The target, a Sushi domain-containing protein from Boreoeutheria: MFNKSNNILFLDPKEKCGPPPAIDNGDMTTFPTSEYAPGSSVEYQCQSLYVLEGNKVITCRYGQWSEPPKCLDVCIVSEETMKKHNIQLGWSSKKKRYFQTRETVQFQCNSGYRRQTSQQTFRATCWDGKLTYPVCK

The starting design, an 80-residue minibinder: MLLIALLLDEEGQRIVEIRLEGEQAVIELVEEIEDEEEAEEAFRRIAREFTERMIAAGLPPEQREYFLRRLEKVFRPFRR

In silico complex, binder last:
Amino acid sequence: MFNKSNNILFLDPKEKCGPPPAIDNGDMTTFPTSEYAPGSSVEYQCQSLYVLEGNKVITCRYGQWSEPPKCLDVCIVSEETMKKHNIQLGWSSKKKRYFQTRETVQFQCNSGYRRQTSQQTFRATCWDGKLTYPVCK
Amino acid sequence: MLLIALLLDEEGQRIVEIRLEGEQAVIELVEEIEDEEEAEEAFRRIAREFTERMIAAGLPPEQREYFLRRLEKVFRPFRR
């Protein structure tokens, strides 16, 4: 595949890759080097509580690395938001401070309050550090 | 051949599992340590063990430092 004569790009199957890309909240399982031969693979691992999305292994081809994975954020329940919404953690979620991506967080209304948002919102799912809080009045 | 370094709690249950195979290390926190002081002590103990095993395996200082930083990150939510 070639561009115009002054800016011709060659896809060389023997072209090495540079260092693999860094990712947030994760690292390679091997010590990175400056160059990698075509066909080389490297593996990533997320830090504790972060959930890997994508392929943990990437491969060098034509001087390029395949797409690295993401390490999806943990959710930390906001005490401030729970107070504003008149909610608290339900029994099954009580005492937990951190929730991983895809974990369900159960809420219930504080005493004397009624659900304002639908019943389904009281079982919230953590995704990439984001949580949608139900409301009670 | 897999090299395993384990940190056990007082009851003999696994806390951290490290598998070192050649120049690849997989580091897993098996059980959360919520107490910050306890997590710091656990990190120091497993880091000492891991360092000894990396030296015995012939890993150079830069690789050992890299793997130790990864180990510290495994404890991050419980270290702060």

The site on the target comprised strand residues D27, M28, E43, Q45 and C46, along with loop residues T29 to P32, Q47 to Y50, V74 and Y98. The binder met it mainly with strand 3 and helix 2. On the strand, A25 paired backbone to backbone with target T29, and the backbone of I27 hydrogen-bonded to target Q45. On the helix, Y66 and R70 bonded to the target's backbone, and K73 formed a salt bridge with target D27.

All structures and binding outcomes here were computed, and none was measured. Each trial was built on and compared with the best design so far, the baseline, and its mutations were dropped unless it replaced that baseline.

Trial 1 was E23P+L29M, with no real effect predicted on binding. In a binder loop, E23 had only brushed target T29, T30 and F31, whereas proline packed against T30. On strand 3, methionine lost most of leucine's contact with target S48. The backbone of binder P77 also picked up a hydrogen bond to target Y98. These changes may have offset one another, or each may have mattered little.

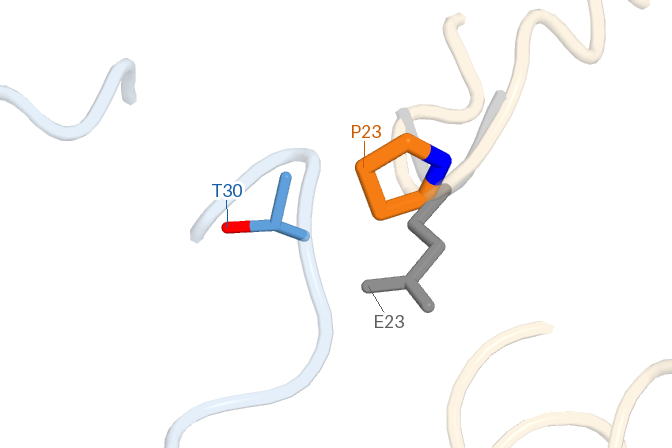
E23P beside target T30, with the old side chain in gray, the new one in orange and target residues in blue. Only one of the repeated predictions is pictured each time, with dashes for its possible hydrogen bonds; a bond that most other predictions lack is treated as absent in the text.

In trial 2, the modeled complex suggested that Q24H+P77M left binding about where it was. On strand 3, Q24 had hydrogen-bonded to target T29 and E43, and histidine kept the bond to T29 but not the one to E43. In the binder's C-terminal loop, methionine packed against target L49, which proline had only grazed. Extra hydrophobic contact may have paid for the lost polar one.

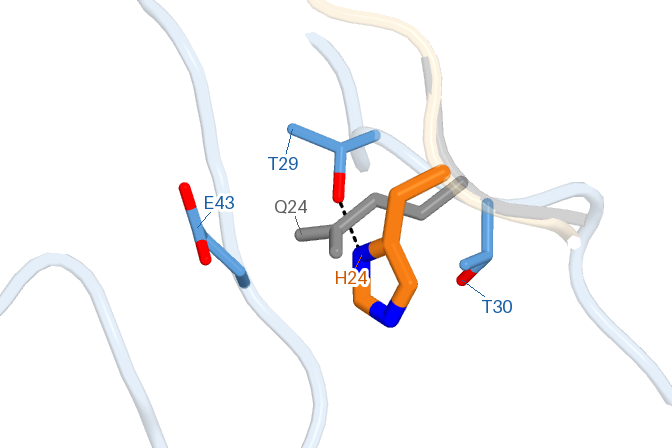
Q24H with target T29, T30 and E43.

The computed binding call for trial 3, E23P+A25N+I27L, was a large loss. The complex could not be modeled reliably, so there were no new contacts to read. E23P had been tolerated in trial 1, which put suspicion on the two strand mutations. Both sat where the binder's backbone bonded to the target, at T29 and Q45, and asparagine and leucine may have supported that strand geometry less well.

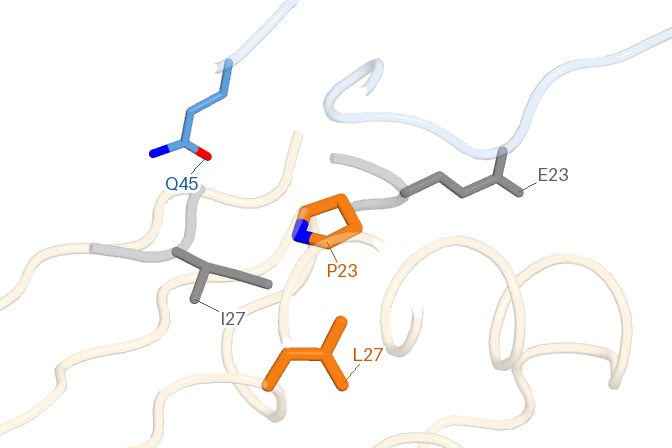
I27L and E23P near target Q45, with the variant laid onto the baseline's pose.

For trial 4, modeling suggested that with Q63N+V74Q the binder gained affinity. Both mutations were on helix 2. Asparagine packed against target F31 as glutamine had. Binder V74 had scarcely reached target S48, but the longer, polar glutamine hydrogen-bonded to its backbone. That bond was the likelier source of the gain, although neither mutation was tested alone. The pair went into the baseline.

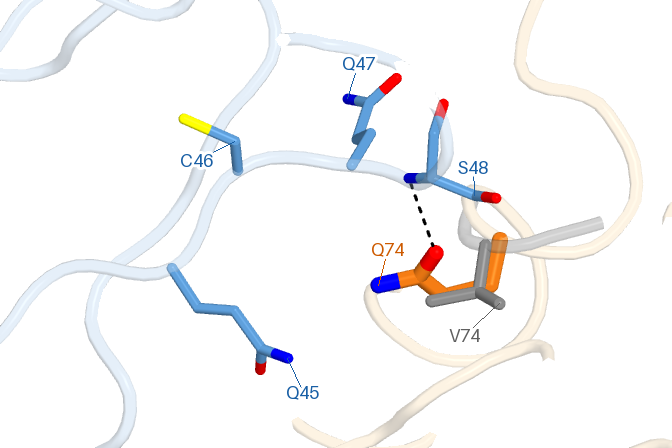
V74Q with target Q45, C46, Q47 and S48.

Trial 5, V26E+Q74G, was predicted to be strongly unfavorable, and it gave no trustworthy pose. Glycine could not supply the side-chain bond to target S48, and it tends to destabilize helices. On strand 3, V26 had lightly touched target T29 and Q45, so glutamate would have brought a negative charge close to target E43. Either could have contributed.

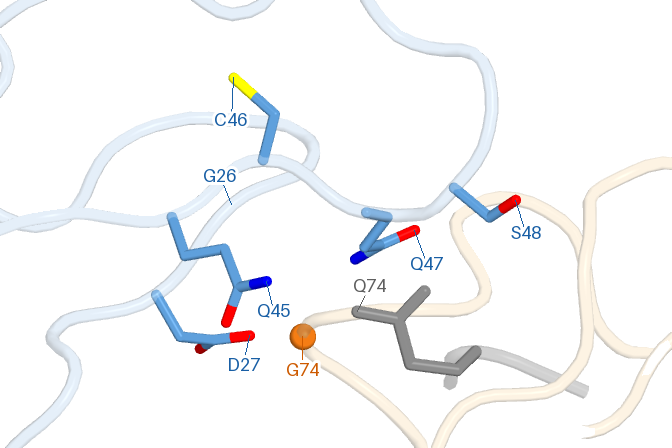
Q74G overlaid on the baseline's pose, with target G26, D27 and Q45 to S48.

In trial 6, modeling suggested that E23I+K73Y+P77K loosened binding greatly, with no reliable placement of the binder. E23 had made little contact. K73, however, had paired with target D27 and packed against Q47, and tyrosine has no charge to sustain that salt bridge. The backbone of P77 had bonded to target Y50, and replacing the rigid proline may have loosened that loop.

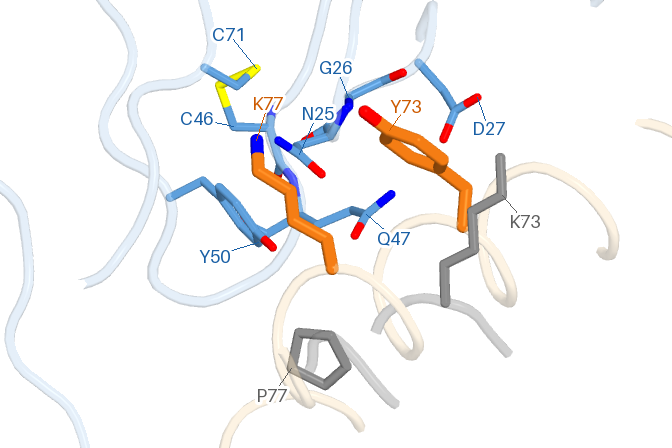
P77K and K73Y placed on the baseline's pose, with target N25 to D27, C46, Q47, Y50 and C71.

The predicted call for trial 7, V16I+T51V+Q74V, was a large loss, again without a dependable pose. Valine at 74 removed the side chain that bonded to target S48, but the starting design had docked with valine there, so this was an incomplete explanation. V16 on strand 2 and T51 on helix 1 had no consistent target contact, and any effect of theirs presumably came through the binder's fold.

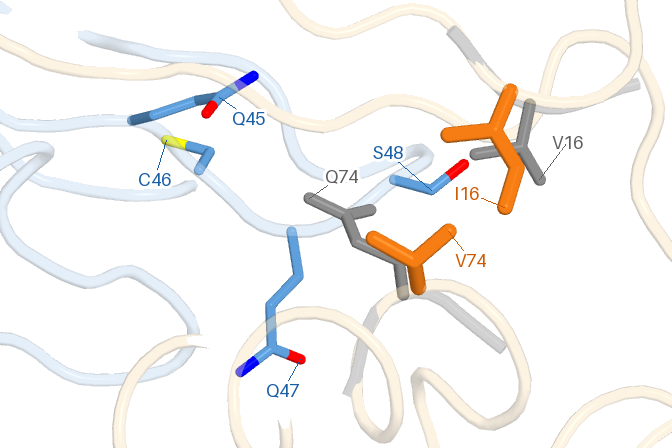
Q74V and V16I superimposed on the baseline's pose, with target Q45 to S48.

With V26I+N63M in trial 8, the binder was modeled to gain affinity. Isoleucine, a strand-friendly residue slightly larger than valine, turned a glancing contact with target T29 into real packing. Methionine lay against target F31 as asparagine had, but offered the aromatic ring a more hydrophobic partner. Either or both could have helped, and both joined the baseline.

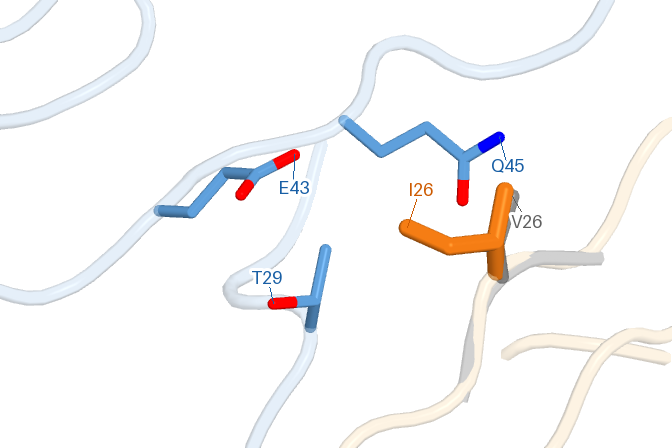
V26I with target T29, E43 and Q45.

Trial 9 was E23N+Y66W, and the prediction was unfavorable. Binder Y66 had packed against target T30, F31 and P32 while hydrogen-bonding to the backbone of M28. Tryptophan kept F31 and P32 but lost that bond and the T30 contact, and neighboring binder F67 came off T30 too. Asparagine at 23 did pack against T30. The bulkier ring, lacking tyrosine's hydroxyl, seemed the likelier problem.

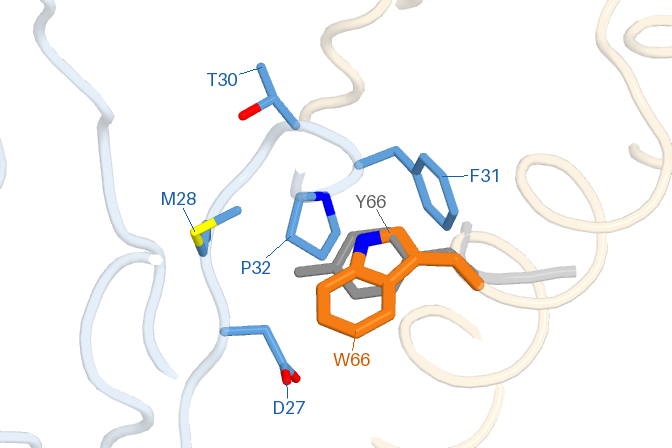
Y66W with target D27, M28, T30, F31 and P32.

In trial 10, the modeled complex suggested that Q24T+K73R weakened binding. Threonine still packed against target T29 and T30, but it lost glutamine's hydrogen bonds to T29 and E43, probably because it was too short. Arginine at 73 kept both the salt bridge to target D27 and the packing on Q47, so the visible loss was at position 24.

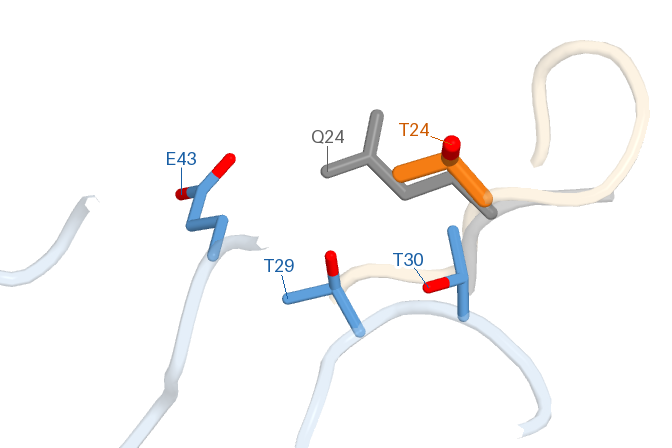
Q24T with target T29, T30 and E43.

The computed call for trial 11, Q24R+E32D+R80H, was a gain. Arginine gave up glutamine's contacts with target T29 but stayed against T30 and turned the hydrogen bond with E43 into a salt bridge. In the binder's loops, residue 32 still only skimmed target L49 and Y98, and residue 80 had no lasting contact before or after. The charge pair was the most plausible cause, though it was not isolated. All three mutations were carried forward.

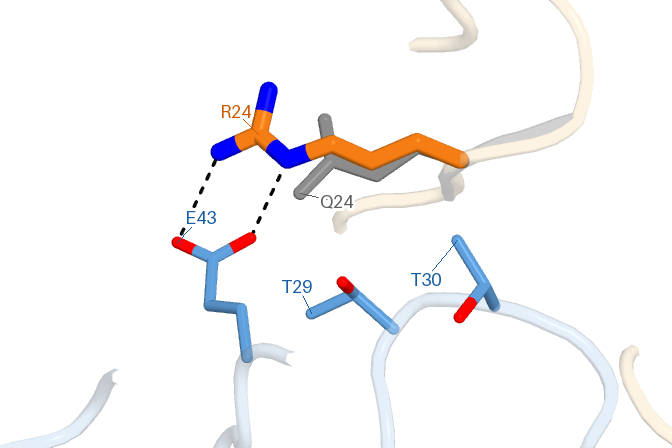
Q24R with target T29, T30 and E43.

For trial 12, modeling suggested that with E23N+R24T+K73R the binder lost much of its affinity. Threonine packed against target T29 and T30 but gave up the salt bridge to E43, and binder F67 lost T30. Position 23 stayed marginal and position 73 kept its contacts. New packing of binder P77 against target S48 and Y50 apparently did not compensate.

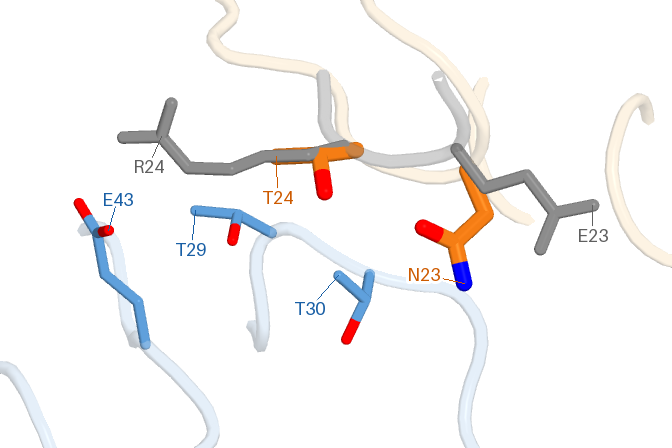
R24T and E23N with target T29, T30 and E43.

Trial 13 put E23N+Y66W on the newer baseline, and the prediction was strongly unfavorable. This time N23 packed against target T30 and paired its backbone with F31, while W66 lay against target M28, T30, F31 and P32. Yet the bond to the M28 backbone vanished again, as did binder F67's contact with T30. Broader packing seemed a poor substitute for tyrosine's fit.

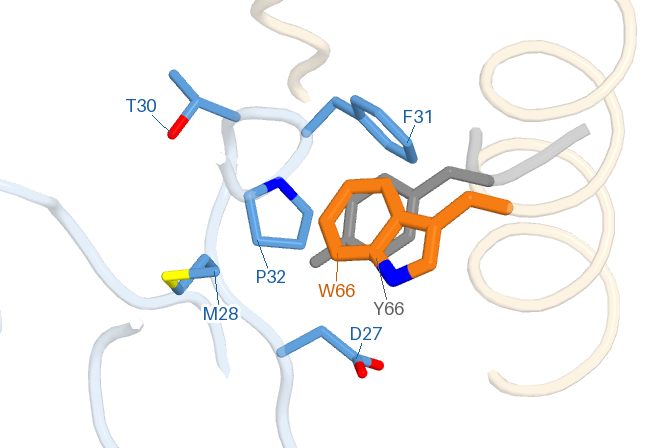
Y66W among target D27, M28, T30, F31 and P32.

In trial 14, the modeled complex suggested that R24T+K73R loosened binding sharply. R73 again held target D27 and Q47, while T24 packed against target T29 and T30 with no salt bridge to E43. This was trial 12 without E23N, so that mutation was not needed for a large loss.

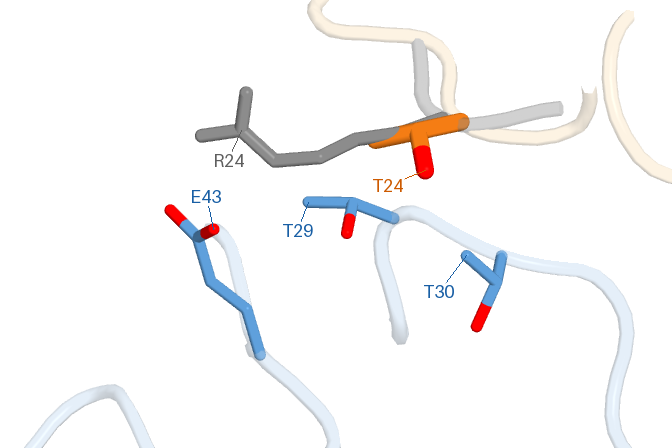
R24T with target T29, T30 and E43.

The predicted call for trial 15, I26R+F67L, was a large loss. R26 traded isoleucine's packing on target T29 for a salt bridge to E43, but also came close to the positive charge of target K56. On helix 2, the smaller leucine lost phenylalanine's contact with target T30. Binder R24 came off T30 and R70 stopped packing on T29, although binder E34 reached target R97. Another charge pair apparently could not offset the repulsion and the lost packing around the two threonines.

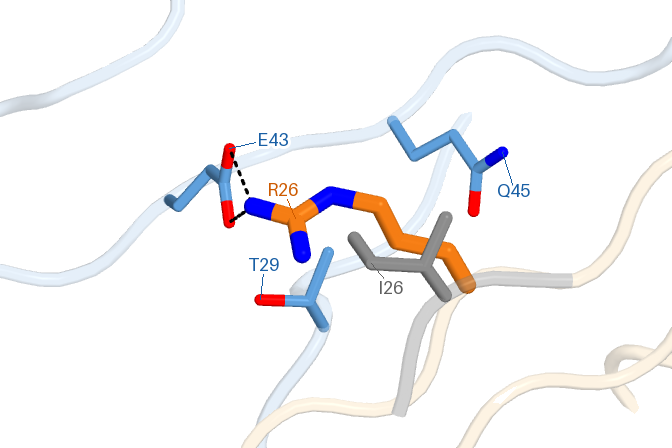
I26R with target T29, E43 and Q45.

With R70M+F78M in trial 16, the binder was modeled to lose affinity. From helix 2, R70 had hydrogen-bonded to target Q45 and to the backbones of M28 and T29. Methionine packed against target D27 and Q45 but could make none of those bonds. In the C-terminal loop, F78 had covered target L49, Y50, V74 and Y98, and methionine kept only V74 and Y98. Both losses were plausible contributors.

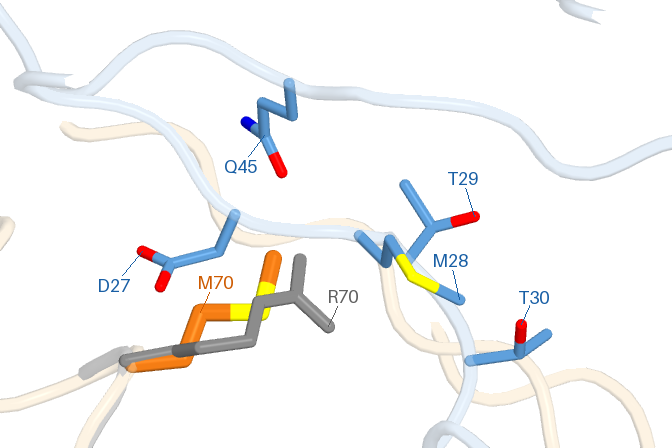
R70M with target D27 to T30 and Q45.

Trial 17, R24W+F67Y, was predicted to be strongly unfavorable, and no credible pose emerged. Tryptophan removed the charge that had paired with target E43 and added a bulky ring. Tyrosine added a hydroxyl where F67 had packed against target T30. Crowding around T30, which both residues had touched, was possible but could not be checked.

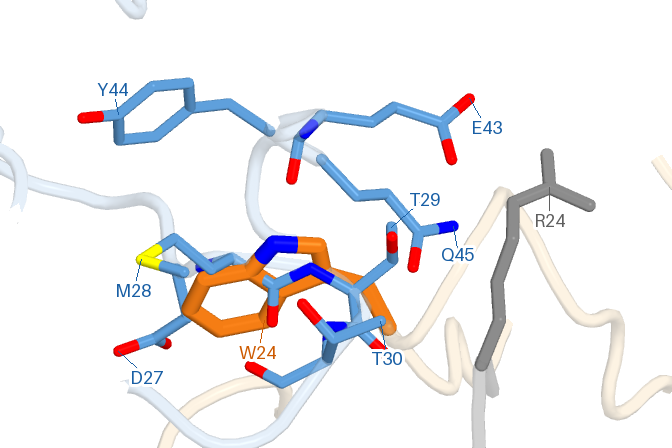
R24W laid onto the baseline's pose, with target D27 to T30 and E43 to Q45.

In trial 18, modeling suggested that L59V+Y66W+K73R weakened binding greatly. Loop residue 59 stayed out of steady contact, and R73 preserved lysine's interactions. W66 spread over target T29 to P32 but again lacked the bond to the M28 backbone. Binder R24 and F67 both left target T30, R24 approached the like charge of target K56, and binder L29 left target S48. New packing of binder P77 on target Y50 seemed small return.

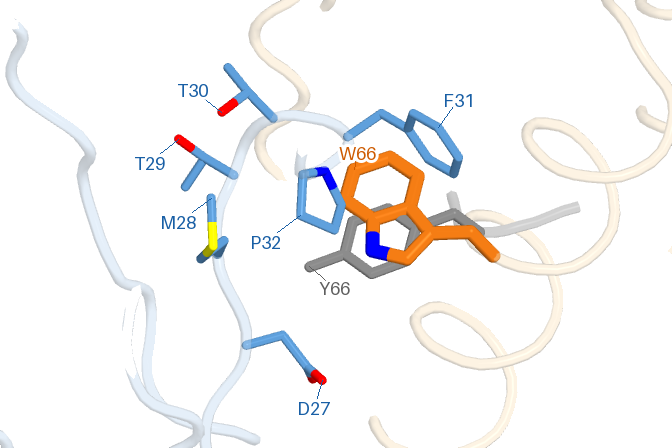
Y66W with target D27 to P32.

The computed call for trial 19, R24T+I33F+H80R, was a loss. T24 packed against target T29 and T30 without the E43 salt bridge, and loop residues 33 and 80 made no steady contact. Binder Q74 gained hydrogen bonds to target S48 and the C46 backbone, and P77 packed on target L49, but binder L29 lost target S48 and F78 lost target V74. Threonine at 24 had thus accompanied a loss with or without K73R.

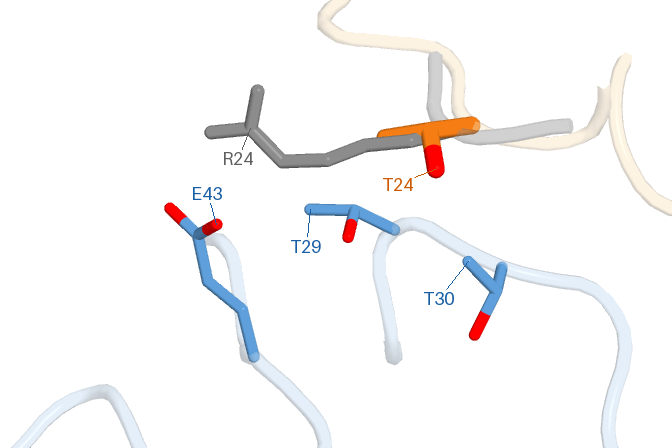
R24T beside target T29, T30 and E43.

The best design overall came from trial 11. It differed from the start by Q24R+V26I+E32D+Q63M+V74Q+R80H, was predicted to bind far better, and had a confidently modeled interface.

Its sequence: MLLIALLLDEEGQRIVEIRLEGERAIIELVEDIEDEEEAEEAFRRIAREFTERMIAAGLPPEMREYFLRRLEKQFRPFRH

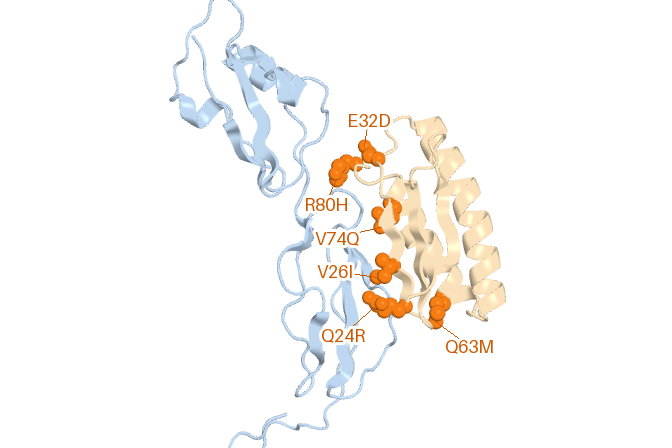
The whole final complex, with the target in pale blue, the binder in pale orange and the side chains that differ from the start as orange spheres.

Taken together, the predictions favored a binder whose strand 3 kept its backbone bonds from A25 and I27 to target T29 and Q45. Beside those, they favored a long, positive side chain at 24 to reach target E43, and a branched hydrophobic one at 26 against target T29. On helix 2, they favored methionine at 63 against target F31, tyrosine at 66 to bond to the target M28 backbone, and phenylalanine at 67 against target T30. Further along came arginine at 70 for its hydrogen-bond network, lysine at 73 for target D27, and glutamine at 74 for the target S48 backbone. Binder P77 bonded through its backbone to target Y50, and aromatic F78 covered the patch formed by target L49, Y50, V74 and Y98.

The predictions disfavored designs with threonine or tryptophan at 24, either charge at 26, tryptophan at 66, or replacements at 25, 27, 67, 70 or 78, as well as those that lost the charge at 73 or the glutamine at 74. Arginine at 73 kept its contacts but appeared only in losing variants. Every trial combined mutations, so these preferences were inferences, but added packing repeatedly failed to make up for a lost, well-placed polar contact.